# Refining a minibinder against a DUF4326 protein from Iodobacter fluviatilis

The surface covered by the binder was made mostly of loops, bordered by a stretch of helix and a little strand. It belonged to a DUF4326 domain-containing protein from Iodobacter fluviatilis, and it mixed aromatic, small and charged residues.

Target sequence (possibly one domain of the protein): MKISNRIIAVEVTEVANKDVGDKYDVYIGRGTPWGNPFPIGEDGMSREDVINKYRLYFEKEILTDPIKRKNILSLKGKILGCHCKPLPCHGDVIAEYLNTFKGDDD

Starting design, a helical minibinder of 88 residues: QSELELIRIQMMAQVQFMLGYVADDPPLRAKLSELMRMIESGPVTPKNLMESLDILQKYGHEAFADDPEMMREALDFYDHLREQLENQ

Computed backbone of the complex, before any changes:
Amino acid sequence: MKISNRIIAVEVTEVANKDVGDKYDVYIGRGTPWGNPFPIGEDGMSREDVINKYRLYFEKEILTDPIKRKNILSLKGKILGCHCKPLPCHGDVIAEYLNTFKGDDD
Amino acid sequence: QSELELIRIQMMAQVQFMLGYVADDPPLRAKLSELMRMIESGPVTPKNLMESLDILQKYGHEAFADDPEMMREALDFYDHLREQLENQ
Repeated sequence: MKISNRIIAVEVTEVANKDVGDKYDVYIGRGTPWGNPFPIGEDGMSREDVINKYRLYFEKEILTDPIKRKNILSLKGKILGCHCKPLPCHGDVIAEYLNTFKGDDD
Repeated sequence: QSELELIRIQMMAQVQFMLGYVADDPPLRAKLSELMRMIESGPVTPKNLMESLDILQKYGHEAFADDPEMMREALDFYDHLREQLENQ
């Protein structure tokens, strides 16, 4: 039997917008462990600026805390609910990490 | 394993978040610690998780009483969990 890359589907972590009725598995907004603490517009920051700031926070504070890192890894393969899509959001940082994470499940 | 276990994990993560949020409230921290044990050791069933969620929502109203925006976000999260449980 041929098992090609087109059949072996890796569960993909996705981001969906809860405000428009899209189905999602886990909410990641403010008020949850996975929320983005950086508001758009503060100090003139654009959406892209806020997401870049979240990326540094994610790398420096989330991934370095074993409990927070484990909570992030539990999201692998789930649809993450936010308020932002189709616009970019911090959920994209999480999904990118989980979709490229390969072998360090400690 | 499935959906109920994911709901339990989300509830435990939320209790851990709330414990960090209310560092200066020992009585509420004690209540949250007991809720964590209840969620961790209790049966993974829709009924038990719904009972735990009711308690979590009650403590959320207490924890976020002075932060209306955080209250709104947390209540939205609890509503999501309740919908997931009702589909079980």

All structures and binding effects here were computed rather than measured, so they may be mistaken. Each round made replacements in the binder and compared the result with the baseline, the best design up to that point. The starting design had no reliably modelled position on the target.

## Round 1: Q to A at position 16, E to I at position 73

This variant was predicted to bind more weakly than the starting design and was dropped. The replacements removed polar groups from binder helices 1 and 4. Neither design docked convincingly, so no particular contact could be blamed.

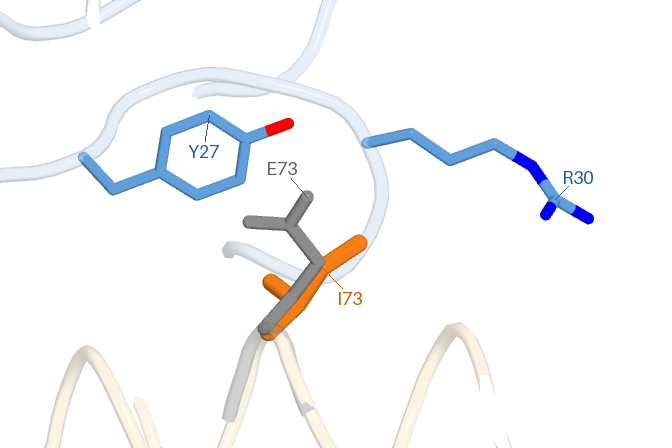
E to I at position 73 near target Y27 and R30, with the old binder laid onto the new pose (old side chain gray, new one orange, target residues blue). Dashes in these pictures mark polar contacts in a single prediction; the text goes by what most predictions agree on, which may be fewer bonds.

## Round 2: Q to K at position 10, E to Q at position 69

The pair was predicted to be deleterious. It added a positive charge to helix 1 and removed a negative one from helix 4, but the binder's placement remained too uncertain to explain the decline.

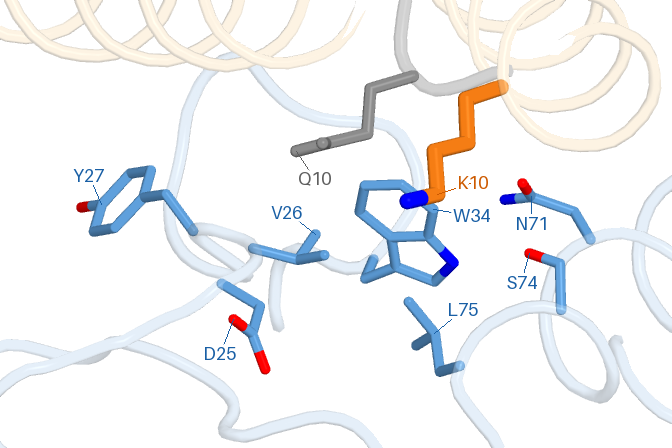
Q to K at position 10, shown with target D25, V26, Y27, W34 and N71.

## Round 3: A to Y at position 13, Q to R at position 84

These replacements were predicted to impair binding and were not kept. Both enlarged a side chain, on helix 1 and helix 4 respectively, and no dependable binding mode emerged.

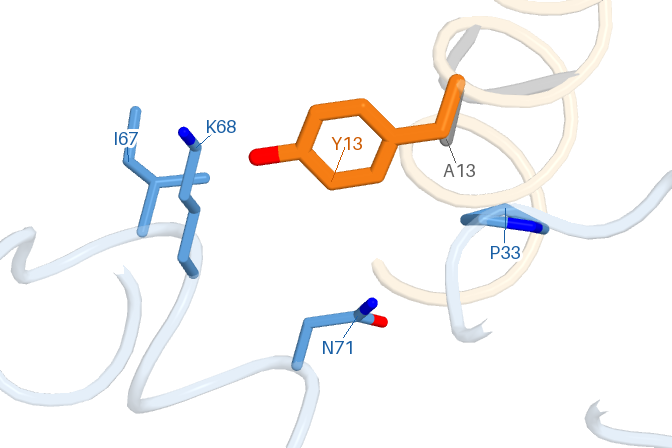
A to Y at position 13 beside target P33, I67, K68 and N71, with the old binder laid onto the new pose.

## Round 4: Q to V at position 16, Q to H at position 84

The combination was predicted to destabilize the complex. Two flexible amides gave way to a branched hydrophobic group and a ring, again without a trustworthy interface to interpret. The baseline was unchanged.

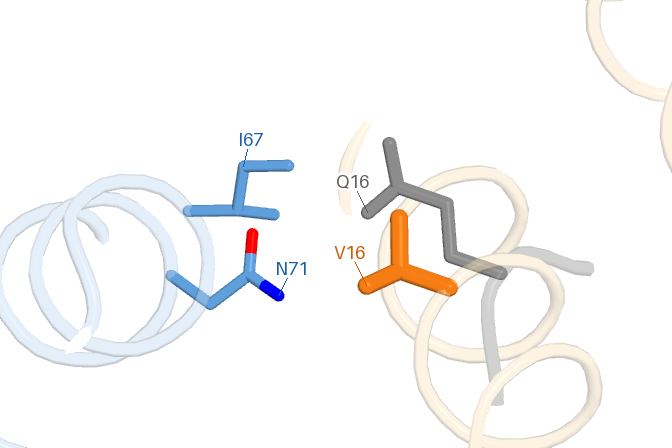
Q to V at position 16, with target I67 and N71.

## Round 5: F to W at position 17, E to Q at position 69, D to S at position 76

Together these were predicted to be about neutral. The model did now offer readable contacts: binder W17 on helix 1 lay against target G31, T32 and P33, while Q69 and S76 on helix 4 only grazed target R30 and K18. Glycine and proline can provide a good resting place for an aromatic ring, but the variant showed no clear advantage and was not adopted.

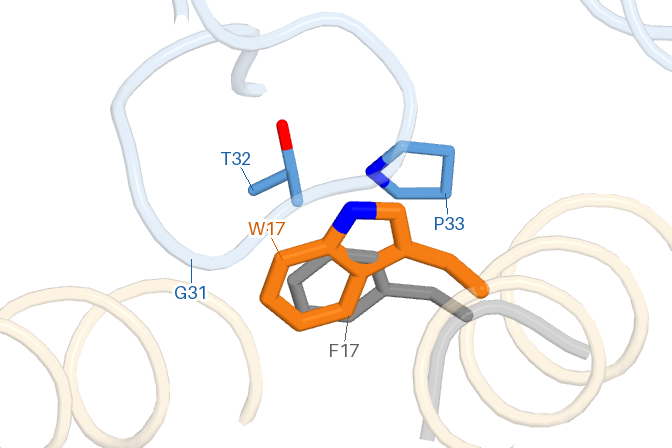
F to W at position 17, with target G31, T32 and P33.

## Round 6: L to K at position 6, A to N at position 13, F to Y at position 77

Weaker binding was predicted for this variant, so it was discarded. All three replacements made hydrophobic positions more polar, but with the docking unresolved, the cause stayed open.

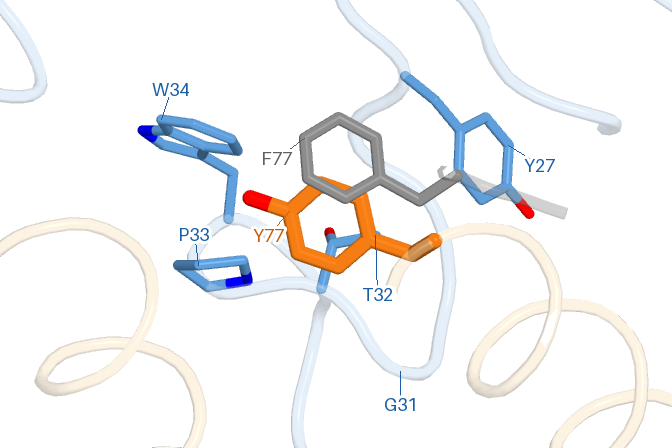
F to Y at position 77, among target Y27, G31, T32, P33 and W34.

## Round 7: F to K at position 17, Q to H at position 84

The pair was predicted to leave binding about the same, and the baseline stayed. Exchanging an aromatic ring for a charged chain is drastic, but a comparison between two uncertainly placed binders said little about what position 17 preferred.

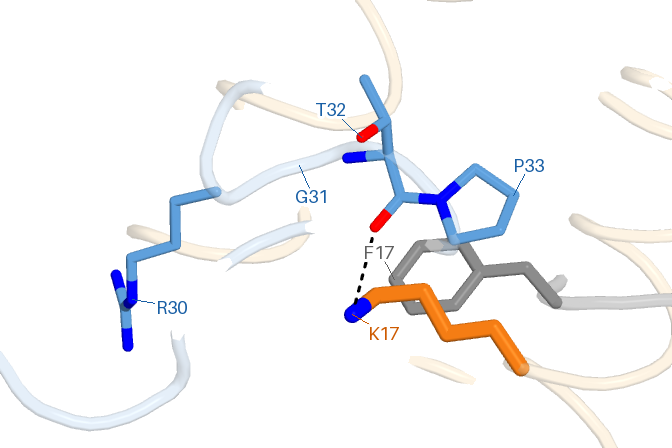
F to K at position 17, with target R30, G31, T32 and P33.

## Round 8: Q to Y at position 10, F to I at position 17, Q to T at position 84

This set was predicted to be deleterious and was rejected. Helix 1 gained a ring at one position and lost one at another, while position 84 became shorter. There were no reliable contacts to account for the result.

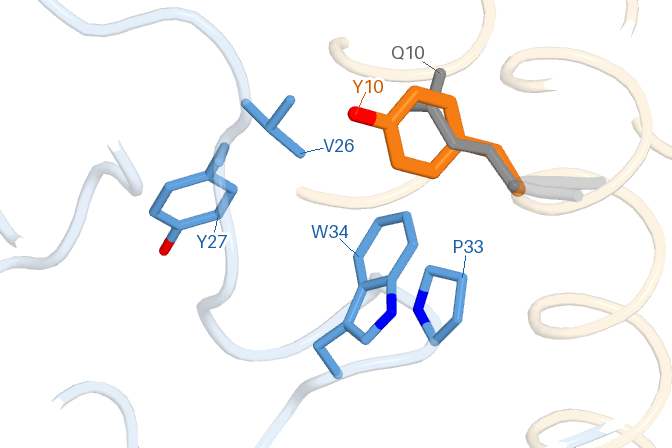
Q to Y at position 10 near target V26, Y27, P33 and W34, with the old binder laid onto the new pose.

## Round 9: L to Q at position 6, F to H at position 17

The variant was predicted to bind more weakly. Both replacements made helix 1 less hydrophobic, and the binder still found no well-defined site. The starting design remained the baseline.

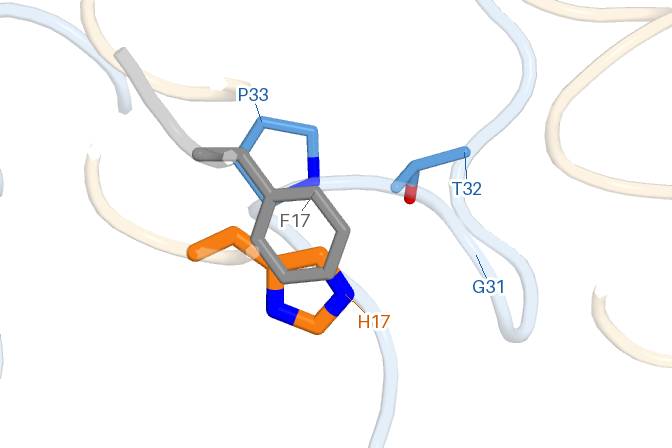
F to H at position 17, with target G31, T32 and P33.

## Round 10: L to F at position 6, D to E at position 76

This design was predicted to bind far more tightly and became the baseline. It now had a well-defined pose, with helices 1 and 4 against the target. Binder F6 packed on target V26 and K78. Binder E76 lay against target K18 and Y27, forming a salt bridge with K18 and hydrogen bonds to Y27 and H83.

Phenylalanine offers a broad nonpolar face to a valine and to the hydrocarbon stem of a lysine. Glutamate reaches one carbon farther than aspartate, which may have brought its charge within range of these partners. Since both arrived together, neither could be credited alone.

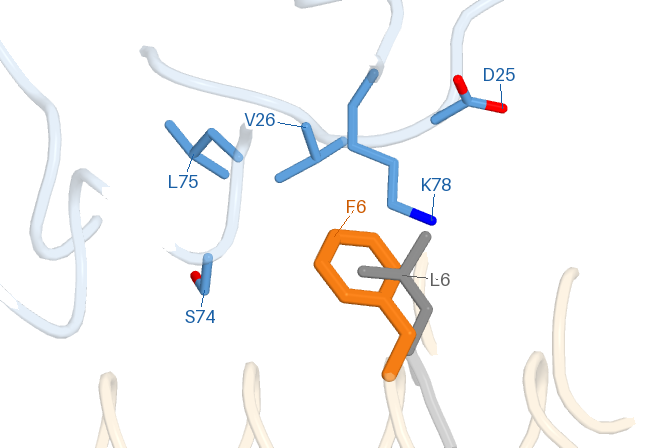
L to F at position 6, with target D25, V26, S74, L75 and K78.

## Round 11: Q to N at position 10, F to V at position 17, F to Y at position 77

The three were predicted to impair binding severely and were dropped. In the baseline, binder Q10 had packed on target V26 and W34, F17 on G31, T32 and P33, and F77 on Y27, T32 and W34. The variant no longer docked reliably. Shortening two of these side chains may have left gaps, and the added hydroxyl at position 77 may have fitted poorly in a packed site.

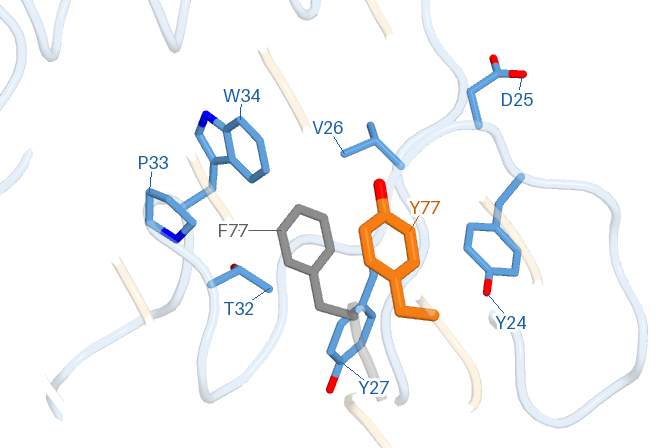
F to Y at position 77, with target V26, Y27, T32, P33 and W34.

## Round 12: E to L at position 73, E to A at position 76

These replacements were predicted to destabilize the complex and were not kept. Binder L73 still packed on target R30 but could not make the glutamate's hydrogen bond to Y27. A76 made no lasting contact, giving up the links to target K18, Y27 and H83.

Nearby, binder M70 and A74 lost touch with target G31, and F77 with Y27, although Q14 gained packing on P33. Removing both carboxylates probably loosened helix 4 from this polar patch.

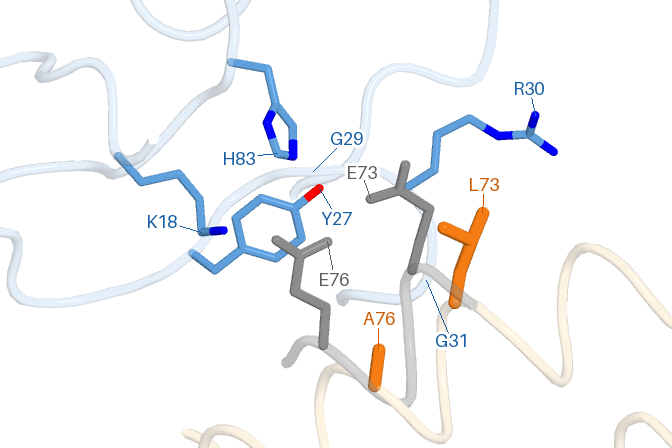
E to L at position 73 and E to A at position 76, with target K18, Y27, R30, G31 and H83.

## Round 13: A to M at position 13, M to I at position 70, H to R at position 80

A much weaker complex was predicted, and the baseline was retained. Binder A13 had nestled against target P33, W34 and N71, M70 had packed on R30 and G31, and H80 had contacted and hydrogen-bonded to Y24 and D25. Afterward, the pose was uncertain. Crowding at position 13 was one plausible cause, though the branched isoleucine or the long arginine could also have contributed.

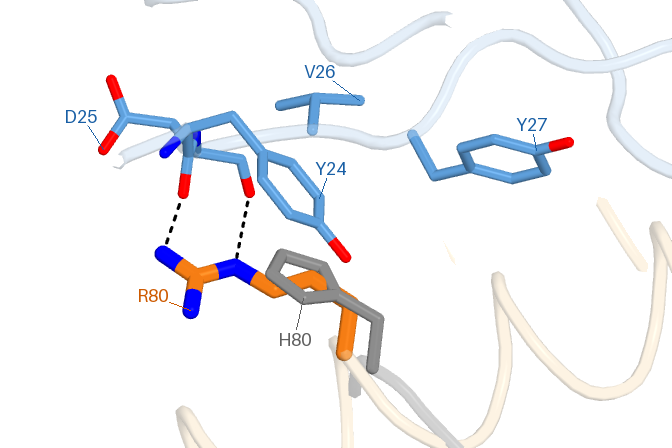
H to R at position 80, with target Y24, D25, V26 and Y27.

## Round 14: F to Y at position 17, E to R at position 73, Q to K at position 84

The set was predicted to improve binding and was carried forward. Binder Y17 covered target G31, T32 and P33 just as phenylalanine had. R73 kept the packing on target R30 but lost the hydrogen bond to Y27, and K84 only brushed target D25, whose backbone the glutamine had hydrogen-bonded.

Binder E76 also lost its packing on target K18 and its hydrogen bond to Y27, and H80 lost a hydrogen bond to Y24. These changes did not explain the gain.

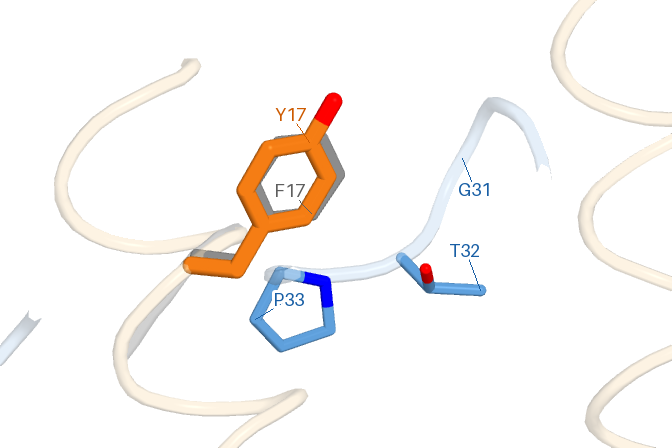
F to Y at position 17, with target G31, T32 and P33.

## Round 15: R to E at position 73, H to N at position 80

This pair was predicted to be beneficial and gave a new baseline. The restored binder E73 hydrogen-bonded to target Y27 and the backbone of R30 while still packing on R30. An acid plausibly suited that positive neighbor better than another arginine did. The smaller N80 kept packing on target Y24 but gave up histidine's hydrogen bond to that backbone and its contact with D25.

Elsewhere, binder Q10 gained hydrogen bonds to target W34 and S74, and F64 reached G31. Packing was lost between binder F6 and target D25, Q16 and I67, and F77 and W34. The benefit could not be assigned to either replacement alone.

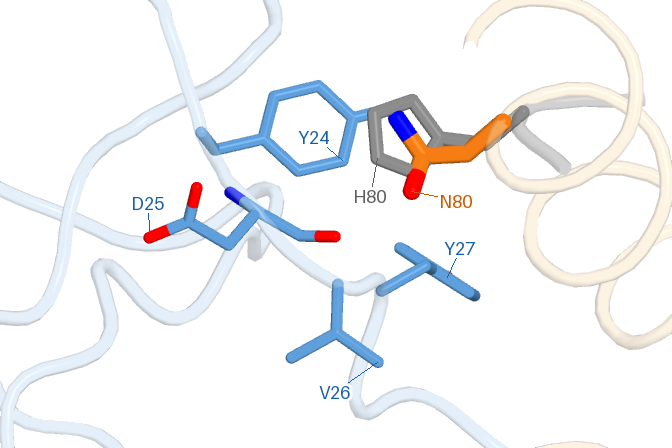
H to N at position 80, with target Y24, D25, V26 and Y27.

## Round 16: Q to H at position 14, Q to D at position 16

The variant was predicted to bind far more weakly and was rejected. On helix 1, binder H14 preserved the hydrogen bond to the backbone of target G31 and added packing on P33. D16 traded a hydrogen bond to target N71 for a salt bridge with K68.

Those contacts looked reasonable, but packing disappeared between binder Q10 and target W34, F64 and G31, and E76 and H83. The new interactions may have come at the expense of the wider fit.

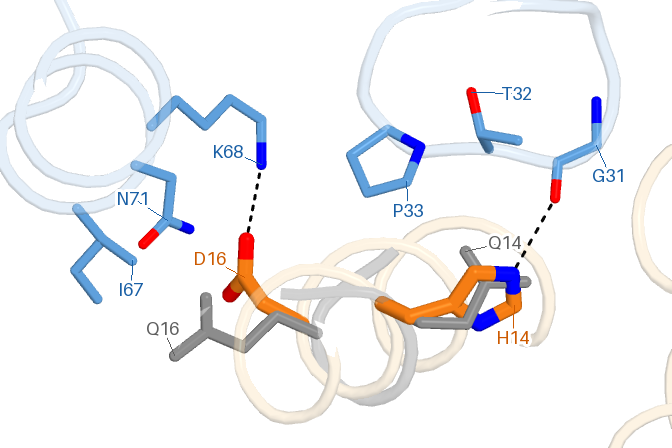
Q to H at position 14 and Q to D at position 16, with target G31, P33, K68 and N71.

## Round 17: I to T at position 9, F to A at position 77

These were predicted to be strongly deleterious, leaving the baseline in place. Binder position 9 only skimmed target S74 with either residue. F77 had packed on target V26, Y27 and T32, whereas A77 reached only Y27.

Binder Q14 and E73 picked up packing on target T32 and Y27, respectively. However, Q10 and Q14 lost their hydrogen bonds to target W34 and G31, and A13 came away from P33. A hole left by the missing ring seemed the likelier cause, although it was not tested alone.

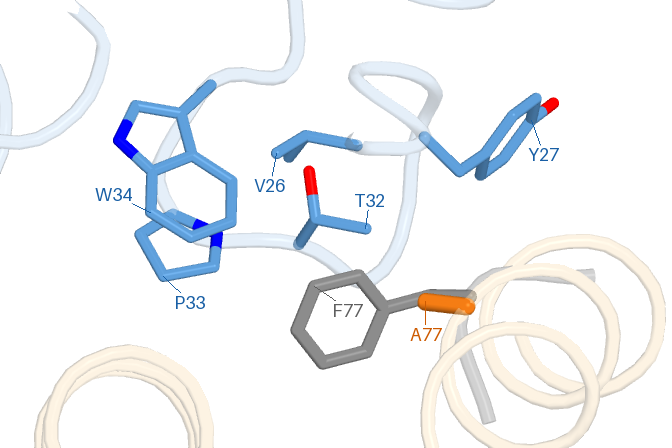
F to A at position 77, with target V26, Y27, T32, P33 and W34.

## Round 18: D to I at position 67, E to D at position 69

The pair was predicted to impair binding and was set aside. Binder D67, in the loop before helix 4, had formed a salt bridge with target R30, which isoleucine could not replace. Shortening binder E69 removed its faint contact with the same arginine. Hydrogen bonds from binder Q10 to target W34 and S74, and from E76 to H83, also vanished. The result suggested that an acid within reach of R30 helped seat the binder.

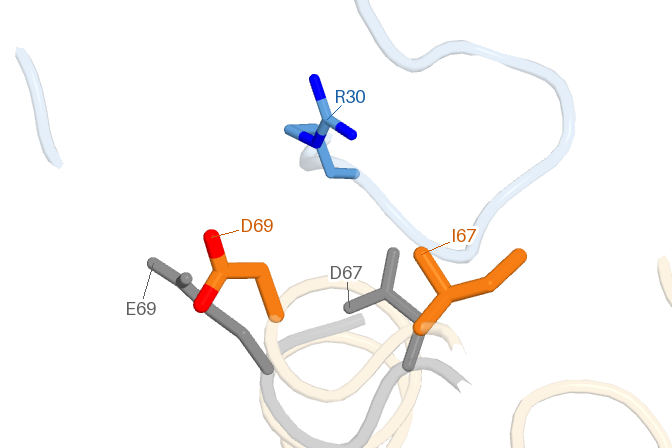
D to I at position 67 and E to D at position 69, with target R30.

## Round 19: F to Y at position 6, A to K at position 13

These replacements were predicted to destabilize the complex greatly and were dropped. Binder F6 had packed on target V26, L75 and K78, and A13 on P33, W34 and N71, but the variant could not be placed with confidence. A hydroxyl may have been unwelcome in the first site, or a long, charged lysine may not have fitted the second.

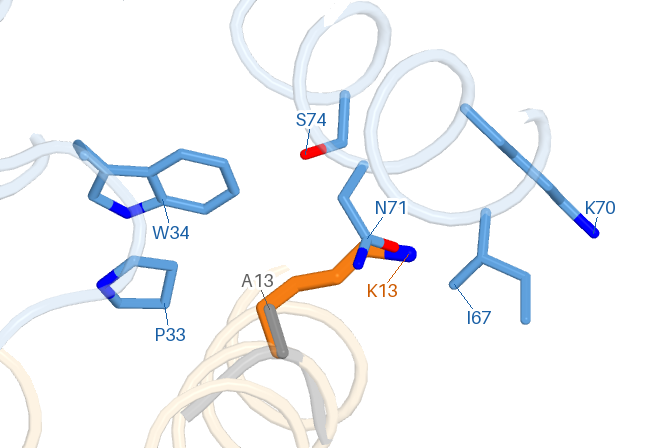
A to K at position 13 near target P33, W34, I67 and N71, with the variant laid onto the earlier design's pose.

## The resulting design

The best design came from round 15 and was predicted to bind far more tightly than the start. It carried L to F at position 6, F to Y at position 17, D to E at position 76, H to N at position 80 and Q to K at position 84. Position 73 had returned to its original glutamate.

Final sequence: QSELEFIRIQMMAQVQYMLGYVADDPPLRAKLSELMRMIESGPVTPKNLMESLDILQKYGHEAFADDPEMMREALEFYDNLREKLENQ

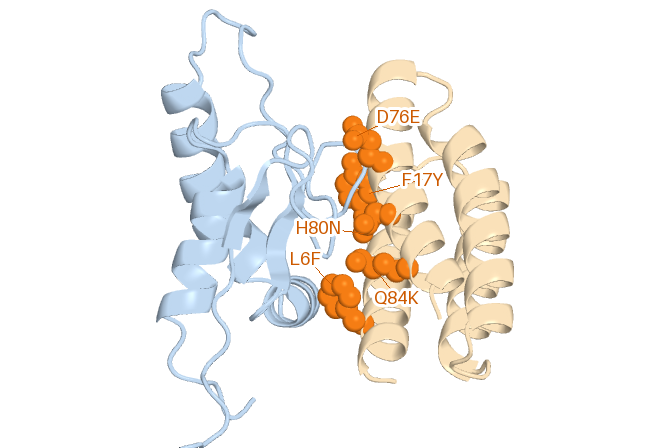
The whole final complex, with the target pale blue, the binder pale orange and the side chains that differ from the start as orange spheres.

## What this target wants from a binder

The predictions favored three aromatic contacts across binder helices 1 and 4: F6 against target V26, L75 and K78, Y17 over G31, T32 and P33, and F77 against V26, Y27 and T32. They also favored a small alanine at position 13, close to target P33, W34 and N71. Binder F64, M70 and A74 completed the packing around target G31.

Around this core, the preferred design placed acids by the target's positive residues: D67 and E73 at R30, and E76 at K18 and H83. Binder glutamines 10, 14 and 16 supplied hydrogen bonds to target W34 and S74, the G31 backbone, and N71, respectively. N80 and K84 covered the edge at target Y24 and D25, though their individual value was unclear.

The predictions argued against enlarging position 13, shrinking the aromatics, adding a hydroxyl at position 6 or 77, stripping out the acids, or swapping the glutamines on helix 1. Every replacement was tested in combination, so these preferences are inferences about groups of changes.